# Nanobody designs against a bacterial HEAT repeat domain-containing protein

Target, a HEAT repeat domain-containing protein from Bacteria (possibly one domain of it): MKQSKQPEGLISVLLDSTAEFGDRHDAAMDLAAYDEPAAEQALLRIALDMSSDGELADEAGHSLWETWRRKGRHDADLVARMHPEARKFFEKPSLS

Starting nanobody, numbered sequentially along the chain: EVQLVESGGGLVQPGGSLRLSCAASGRTSRIKTMGWYRQAPGKGRELVAGINTGGGSTGYADSVKGRFTISRDNAKNTLYLQMNSLRPEDTAVYYCAFARRDVDFYEDHLYNYWGQGTLVTVSS

Co-folded model of the target and the binder:
């Protein structure tokens, strides 16, 4: 898939386990700009999979945090099921 | 994908100066926010200084304003902390951290990458 309308192209890259990691990582970041349900669902597939690469889960979790904050969405049950690297964005800051 | 290595820590007398460096390697082109944090023995980690590449703004903890300066060198992917007029209370392990988003300097949980730390000891 060489060209697709966004966010379809970004979703396709993110979910393609054979794609270059840097491209998948950037796709997870860039999906934060999209409010379409399919973008969130792709991020959740990464964030809810305990076998995900930790750095990829980190990025997916960050994008979910951003989009949920923008939408006013809260879902404690989904957060509790996330990969630890994704879940950390929904925790309290630890600074004194 | 990003590795951060702090350097420049050491032992210095009160009133002295040190310059900390944070060398970043890996995929750094999407980094938007950088900061320095410190943790003294028996205390929680606290903000020292932050800088945002998107807006160019900087921020400092009140305890270091006027004494410390955060700066960066984009060409070398290096973050600096110039520390002047050092006091015993500045003794801590200093960490650099990078985030791929524009984040509030006090929301440390939003930073993606952390260095291992460099020890600064200010003592007579």
């Amino acid at each position: 898939m060489k060209q697709s309308k966004q966010p379809e192209g970004l979703i396709s890259v993110l979910l393609d386990s054979t794609a270059e990691f840097g491209d998948r990582h950037d796709a997870a970041m860039d999906l934060a700009a999209y409010d379409e349900p399919a973008a969130e669902q792709a991020l959740l597939r990464i964030a809810l999979d305990m076998s995900s690469d930790g750095e990829l889960a980190d990025e997916a979790g960050h994008s979910l945090w951003e989009t949920w904050r923008r939408k006013g969405r809260h879902d404690a049950d989904l957060v509790a099921r996330m990969h630890p690297e994704a879940r950390k964005f929904f925790e309290k800051p630890s600074l004194s | 994908e990003v590795q951060l290595v702090e350097s420049g820590g050491g032992l210095v007398q009160p009133g002295g100066s040190l310059r900390l460096s944070c060398a970043a390697s890996g995929r750094t082109s999407r980094i938007k926010t950088m900061g320095w944090y410190r943790q003294a023995p028996g205390k929680g980690r606290e903000l020292v200084a932050g800088i945002n590449t998107g807006g160019g703004s900087t921020g400092y903890a009140d305890s270091v304003k006027g004494r410390f300066t955060i700066s960066r060198d984009n060409a070398k992917n290096t973050l600096y902390l110039q520390m002047n007029s050092l006091r015993p209370e500045d003794t801590a392990v200093y960490y650099c951290a990078f985030a791929r988003r524009d984040v509030d300097f006090y929301e440390d949980h939003l930073y993606n990458y952390w260095g291992q730390g460099t020890l600064v000891t200010v003592s007579s």

All structures and binding outcomes here were predicted by computation, not measured.

## 1. F105->S and N112->S

The CDR3 mutations F105->S and N112->S were inferior to the starting design by the score and were dropped. F105 had only grazed target L95, and serine made no lasting contact. N112 had hydrogen-bonded to target D58 and H62, whereas the shorter serine reached only D58. Binder Y37, R45 and D108 also lost contacts with the target's S94–S96 tail.

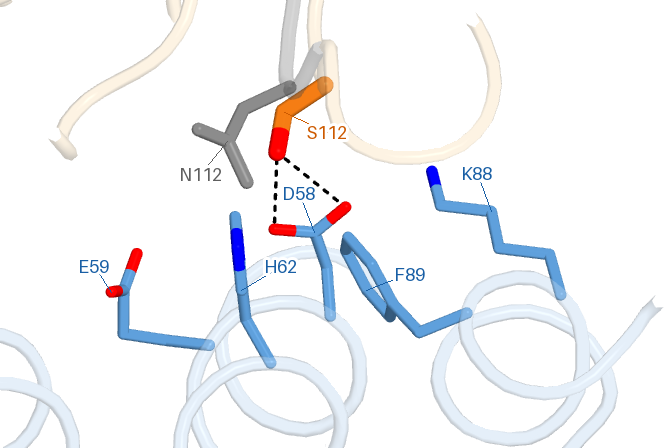
N112->S near target D58, H62 and F89, with the old side chain gray, the new one orange and target residues blue. Throughout, dashed lines are the polar contacts of just the one model drawn; the text follows the consensus of the predictions, so the two can differ.

## 2. D108->E and Y113->M

With D108->E and Y113->M in CDR3, the design was far inferior by the score and was discarded. No reliable binding pose emerged. D108 had hydrogen-bonded to target S94, and Y113 to target E55. Glutamate's extra length or methionine's lack of a hydroxyl could have disrupted those bonds.

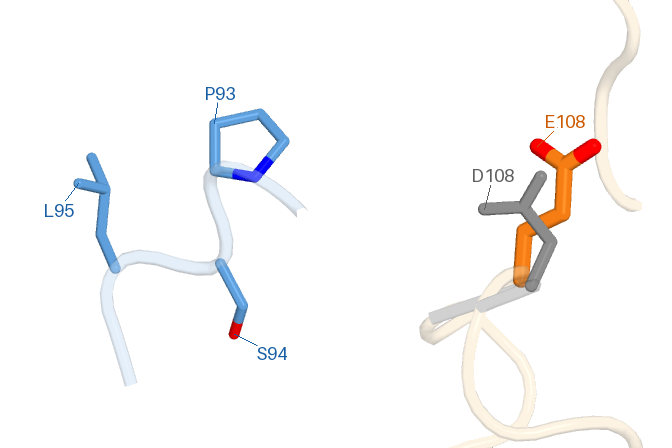
D108->E beside target P93, S94 and L95.

## 3. T28->I

T28->I in CDR1 was superior by the score and became the running best. Neither side chain touched the target consistently, and binder R30 stopped packing against target D26. The contacts did not explain the gain.

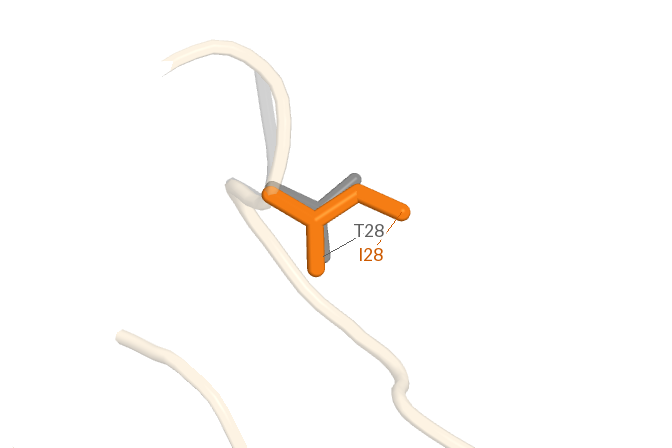
T28->I, with no target residue near enough to draw.

## 4. V103->Y and Y113->R

Combining V103->Y and Y113->R in CDR3 gave a design far inferior by the score, and neither was kept. Y103 added hydrogen bonds to target H62 and E66. R113 formed salt bridges with target E55 and E85 but brought its positive charge near target K88. Binder R100 switched a salt bridge from target D26 to D58, and binder H109 lost its bond to the target's E91 backbone. Repulsion and rearrangement may have outweighed the new bonds.

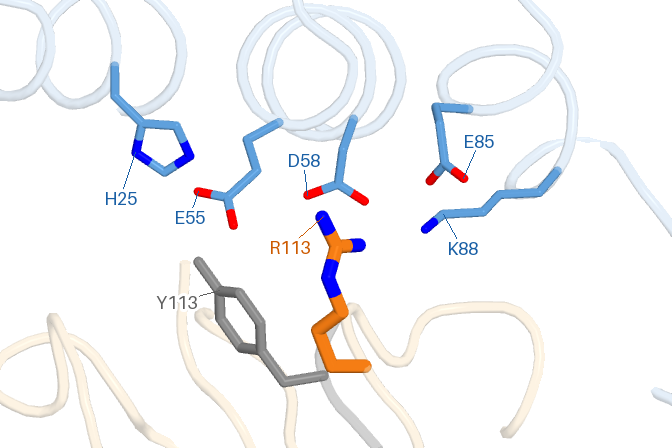
Y113->R among target E55, D58, E85 and K88.

## 5. R100->K and N112->T

The CDR3 pair R100->K and N112->T proved superior by the score, and both entered the running best. R100 had formed salt bridges with target D26 and E59. Lysine instead paired with target E55, D58 and E59 and hydrogen-bonded to H25, suggesting that its compact charged tip suited this acidic cluster. T112 gave up the bond to target H62 but kept the one to D58 and packed against it. In CDR1, R30 gained contacts with target H25 while R27 lost those with G22 and D26. Neither mutation could be credited alone.

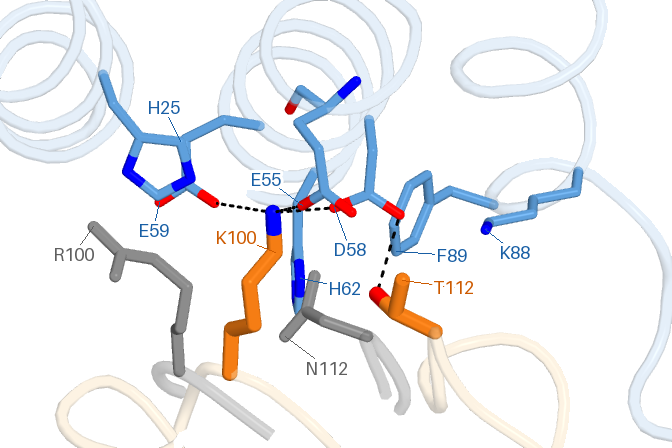
R100->K and N112->T near target H25, E55, D58, E59 and H62.

## 6. E107->Q

By the score, E107->Q in CDR3 was far inferior to the running best and was set aside. E107 had formed a salt bridge with target R69, and the variant could not be docked with confidence. Glutamine is similar in size but neutral, so the negative charge probably mattered.

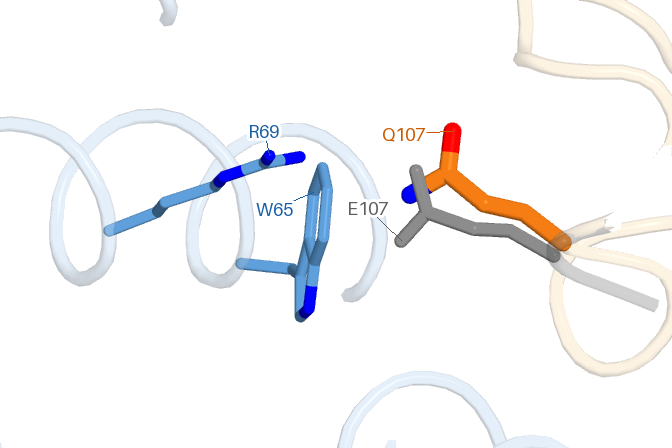
E107->Q, overlaid on the earlier design's pose, beside target W65 and R69.

## 7. D108->S

D108->S in CDR3 came out inferior by the score and was not retained. Aspartate had bonded to both the side chain and backbone of target S94 and packed against L95, while serine merely brushed P93. Framework R45 also lost its backbone bonds to target S96, suggesting that D108 helped hold the target's tail against the nanobody.

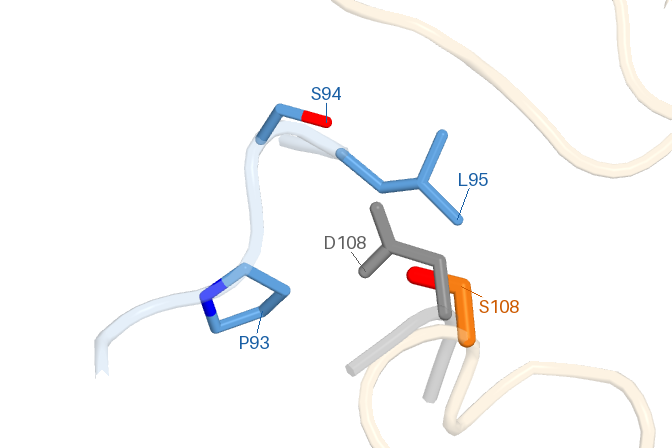
D108->S near target P93, S94 and L95.

## 8. K100->R and D108->E

Together, K100->R and D108->E were far inferior by the score, leaving the running best unchanged. Arginine returned to target D26 and E59, giving up lysine's salt bridges with E55 and D58. E108 made no stable contact, and framework Y37 came away from target L95. With both longer and shorter replacements missing target S94, aspartate's reach appeared to matter as well as its charge.

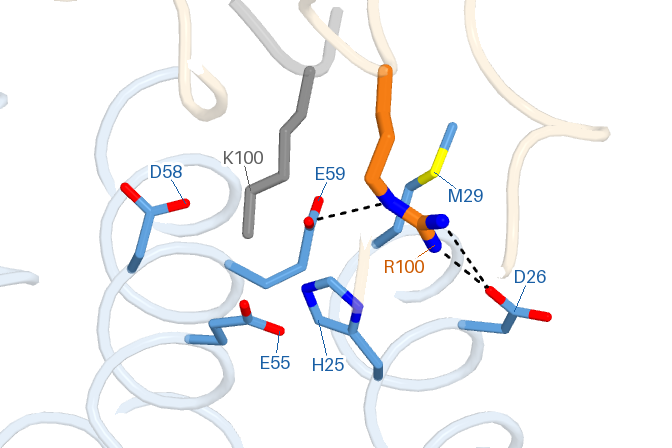
K100->R among target H25, D26, E55, D58 and E59.

## 9. Y113->N

The CDR3 mutation Y113->N was inferior by the score and was dropped. Tyrosine had packed against target E55 and hydrogen-bonded to it, and asparagine was apparently too short for either. Binder R27 picked up E55, but K100 lost it, while L110 and T112 lost contacts with target F89 and D58, respectively.

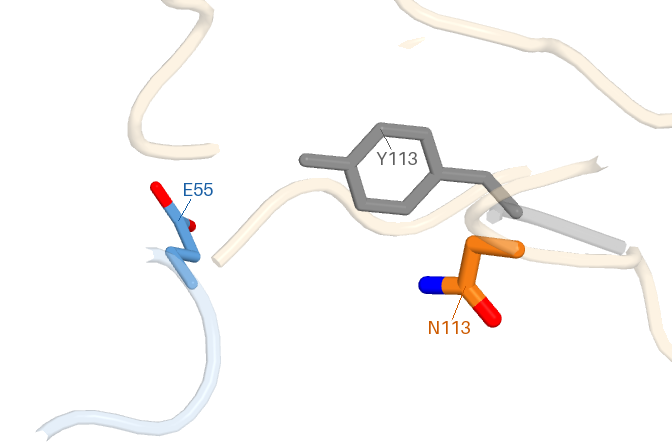
Y113->N beside target E55.

## 10. E107->Q and L110->I

Pairing E107->Q with L110->I in CDR3 was far inferior by the score, and both were discarded. The complex had no dependable pose. L110 had rested against target W65 and F89, but removing the charge that paired with target R69 had produced the same result in design 6, so little could be learned about isoleucine.

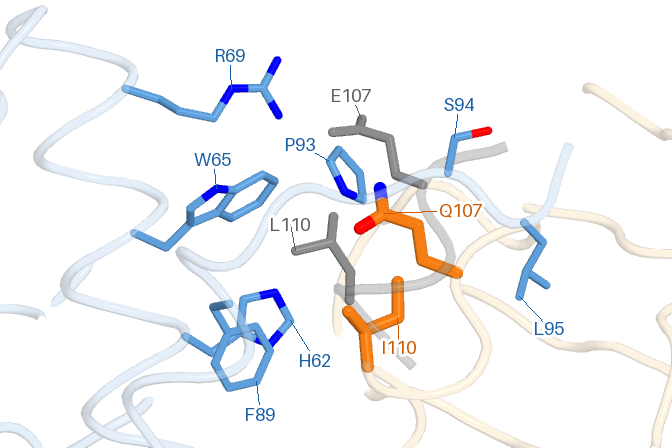
L110->I and E107->Q near target W65, R69 and F89.

## 11. R30->Y and L110->I

R30->Y in CDR1 and L110->I in CDR3 yielded a design far inferior by the score, which was not pursued. Its placement on the target was uncertain. Tyrosine could not reproduce R30's salt bridge with target D26, and isoleucine's branching nearer the backbone may have fitted target W65 and F89 poorly. Either could have been responsible.

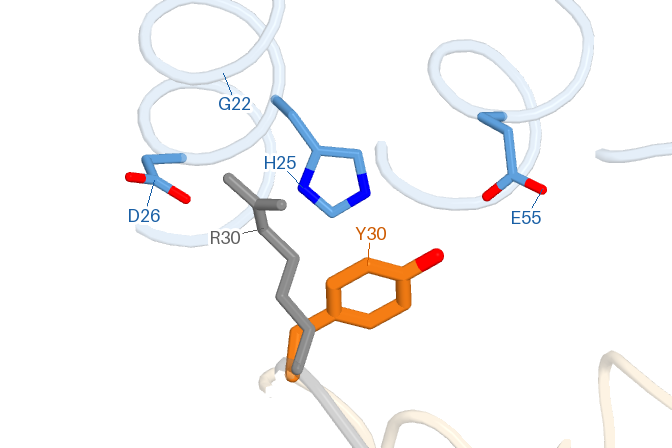
R30->Y, overlaid on the earlier design's pose, near target G22, H25, D26 and E55.

## 12. L110->S and T112->E

The design carrying L110->S and T112->E in CDR3 was far inferior by the score and was abandoned. No trustworthy pose was found. Serine removed most of the nonpolar surface that had met target W65 and F89. Glutamate put a negative charge where threonine had bonded to target D58, a likely source of repulsion.

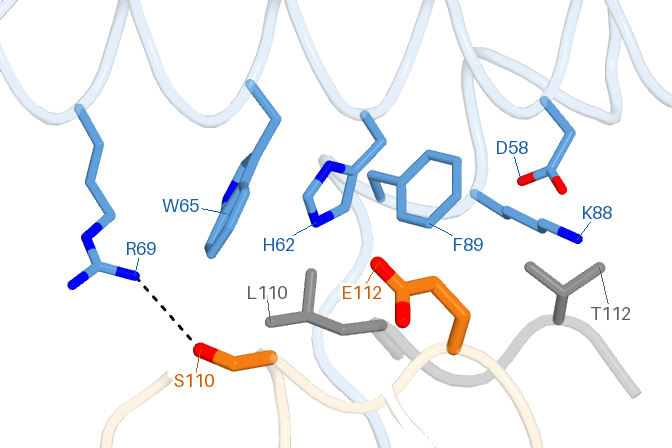
T112->E and L110->S near target D58, H62, W65 and F89.

## 13. R101->S and Y106->Q

R101->S with Y106->Q, both in CDR3, was far inferior by the score, so the running best stood. The variant lacked a convincing pose. R101 had formed salt bridges with target E59 and E66, bonded to S63 and packed against M29 and H62, a span beyond serine's reach. Y106 had only skimmed target P93 and L95, making the arginine the likelier loss, though this was not isolated.

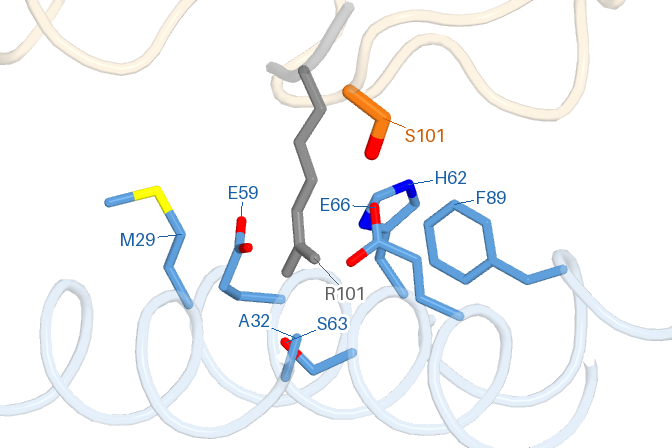
R101->S among target M29, E59, H62, S63 and E66.

## 14. R101->G and L110->M

The CDR3 mutations R101->G and L110->M were far inferior by the score and were not adopted. Again the binding pose was unresolved. Glycine removed the side chain linking target E59 and E66 and may have loosened the loop. Methionine preserved nonpolar character, but its fit against target W65 and F89 could not be judged separately.

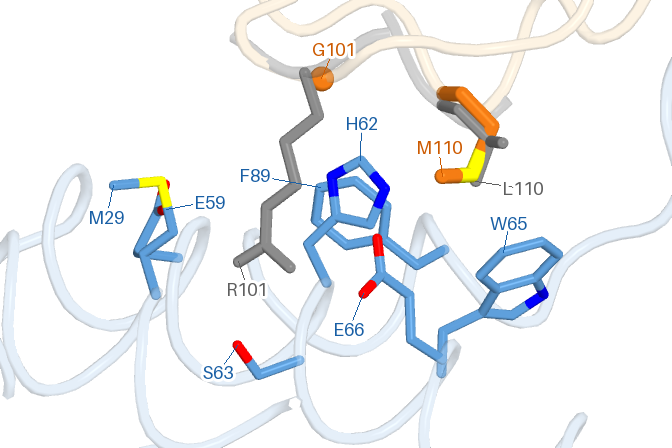
R101->G and L110->M, overlaid on the earlier design's pose, near target E59, W65, E66 and F89.

## 15. S29->Y and Y111->F

With S29->Y in CDR1 and Y111->F in CDR3, the design was superior by the score and became the running best. Serine had made no persistent contact, whereas Y29 packed against target F21, H25 and E55. F111 only just reached target K88. Binder R30 traded packing on target H25 for M29 and gained a salt bridge with E59. The added aromatic packing was a plausible cause, although neither mutation was tried alone.

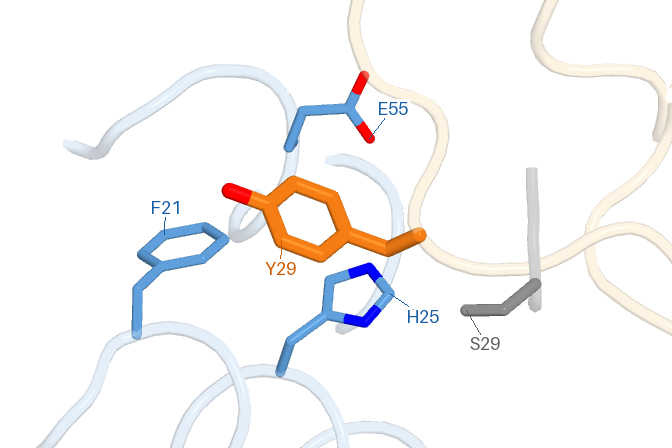
S29->Y, with the old binder overlaid on the new pose, beside target F21, H25 and E55.

## 16. R30->F and H109->Y

By the score, R30->F in CDR1 with H109->Y in CDR3 was far inferior, and neither was carried forward. F30 packed against target H25 but lacked arginine's hydrogen bond to it and its salt bridges with D26 and E59. Y109 packed against target W65 and F89 but lost histidine's bonds to the F89 and E91 backbone. Ring packing apparently did not make up for those polar contacts.

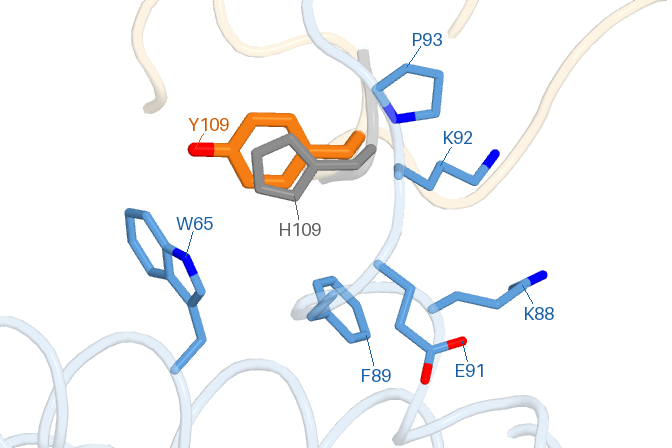
H109->Y near target W65, F89, E91 and P93.

## 17. H109->F and L110->Y

H109->F and L110->Y in CDR3 were far inferior by the score and were left out. The nanobody could not be positioned reliably. Phenylalanine has no ring nitrogens to bond to the target's backbone, and tyrosine may have been too bulky for leucine's place against target W65 and F89.

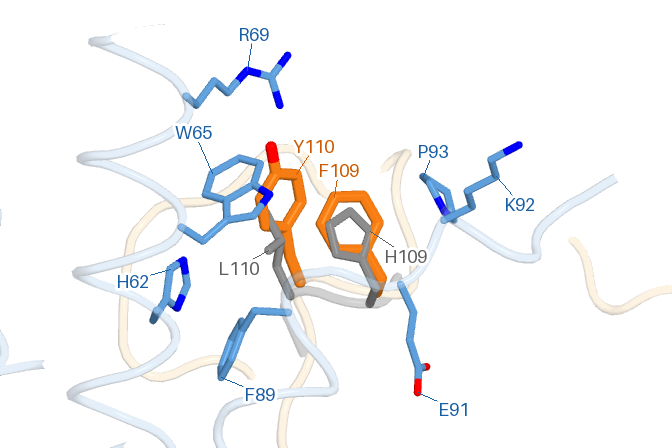
H109->F and L110->Y, overlaid on the earlier design's pose, near target W65, F89, E91 and P93.

## The final design and what the target favored

Design 15 was the overall best, far superior to the start by the score and with a confidently predicted interface. It carried T28->I, S29->Y, R100->K, Y111->F and N112->T.

Final sequence: EVQLVESGGGLVQPGGSLRLSCAASGRIYRIKTMGWYRQAPGKGRELVAGINTGGGSTGYADSVKGRFTISRDNAKNTLYLQMNSLRPEDTAVYYCAFAKRDVDFYEDHLFTYWGQGTLVTVSS

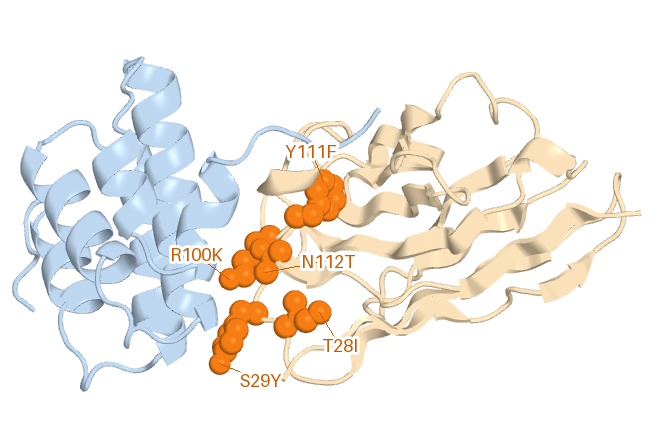
The final complex, with the target pale blue, the binder pale orange and side chains differing from the start as orange spheres.

The predictions favored positive side chains along the target's acidic helices: binder R30 at D26 and E59, K100 at E55, D58 and E59, and R101 between E59 and E66. At that surface's edge, they favored tyrosines, with binder Y29 against target F21 and H25 and Y113 bonded to E55, plus a small neutral T112 at target D58.

Around target W65 and F89, the preferred binder residues were nonpolar L110 and hydrogen-bonding H109, with negatively charged E107 facing target R69. The target's S94–S96 tail was best held by the short acidic D108, alongside framework Y37 and R45.

The clearest changes to avoid, each tried alone, were neutralizing binder E107 and shortening D108 or Y113. Evidence from paired mutations also argued, less firmly, against lengthening D108, stripping the charge from R30 or R101, replacing H109 or L110, or placing an acid beside target D58.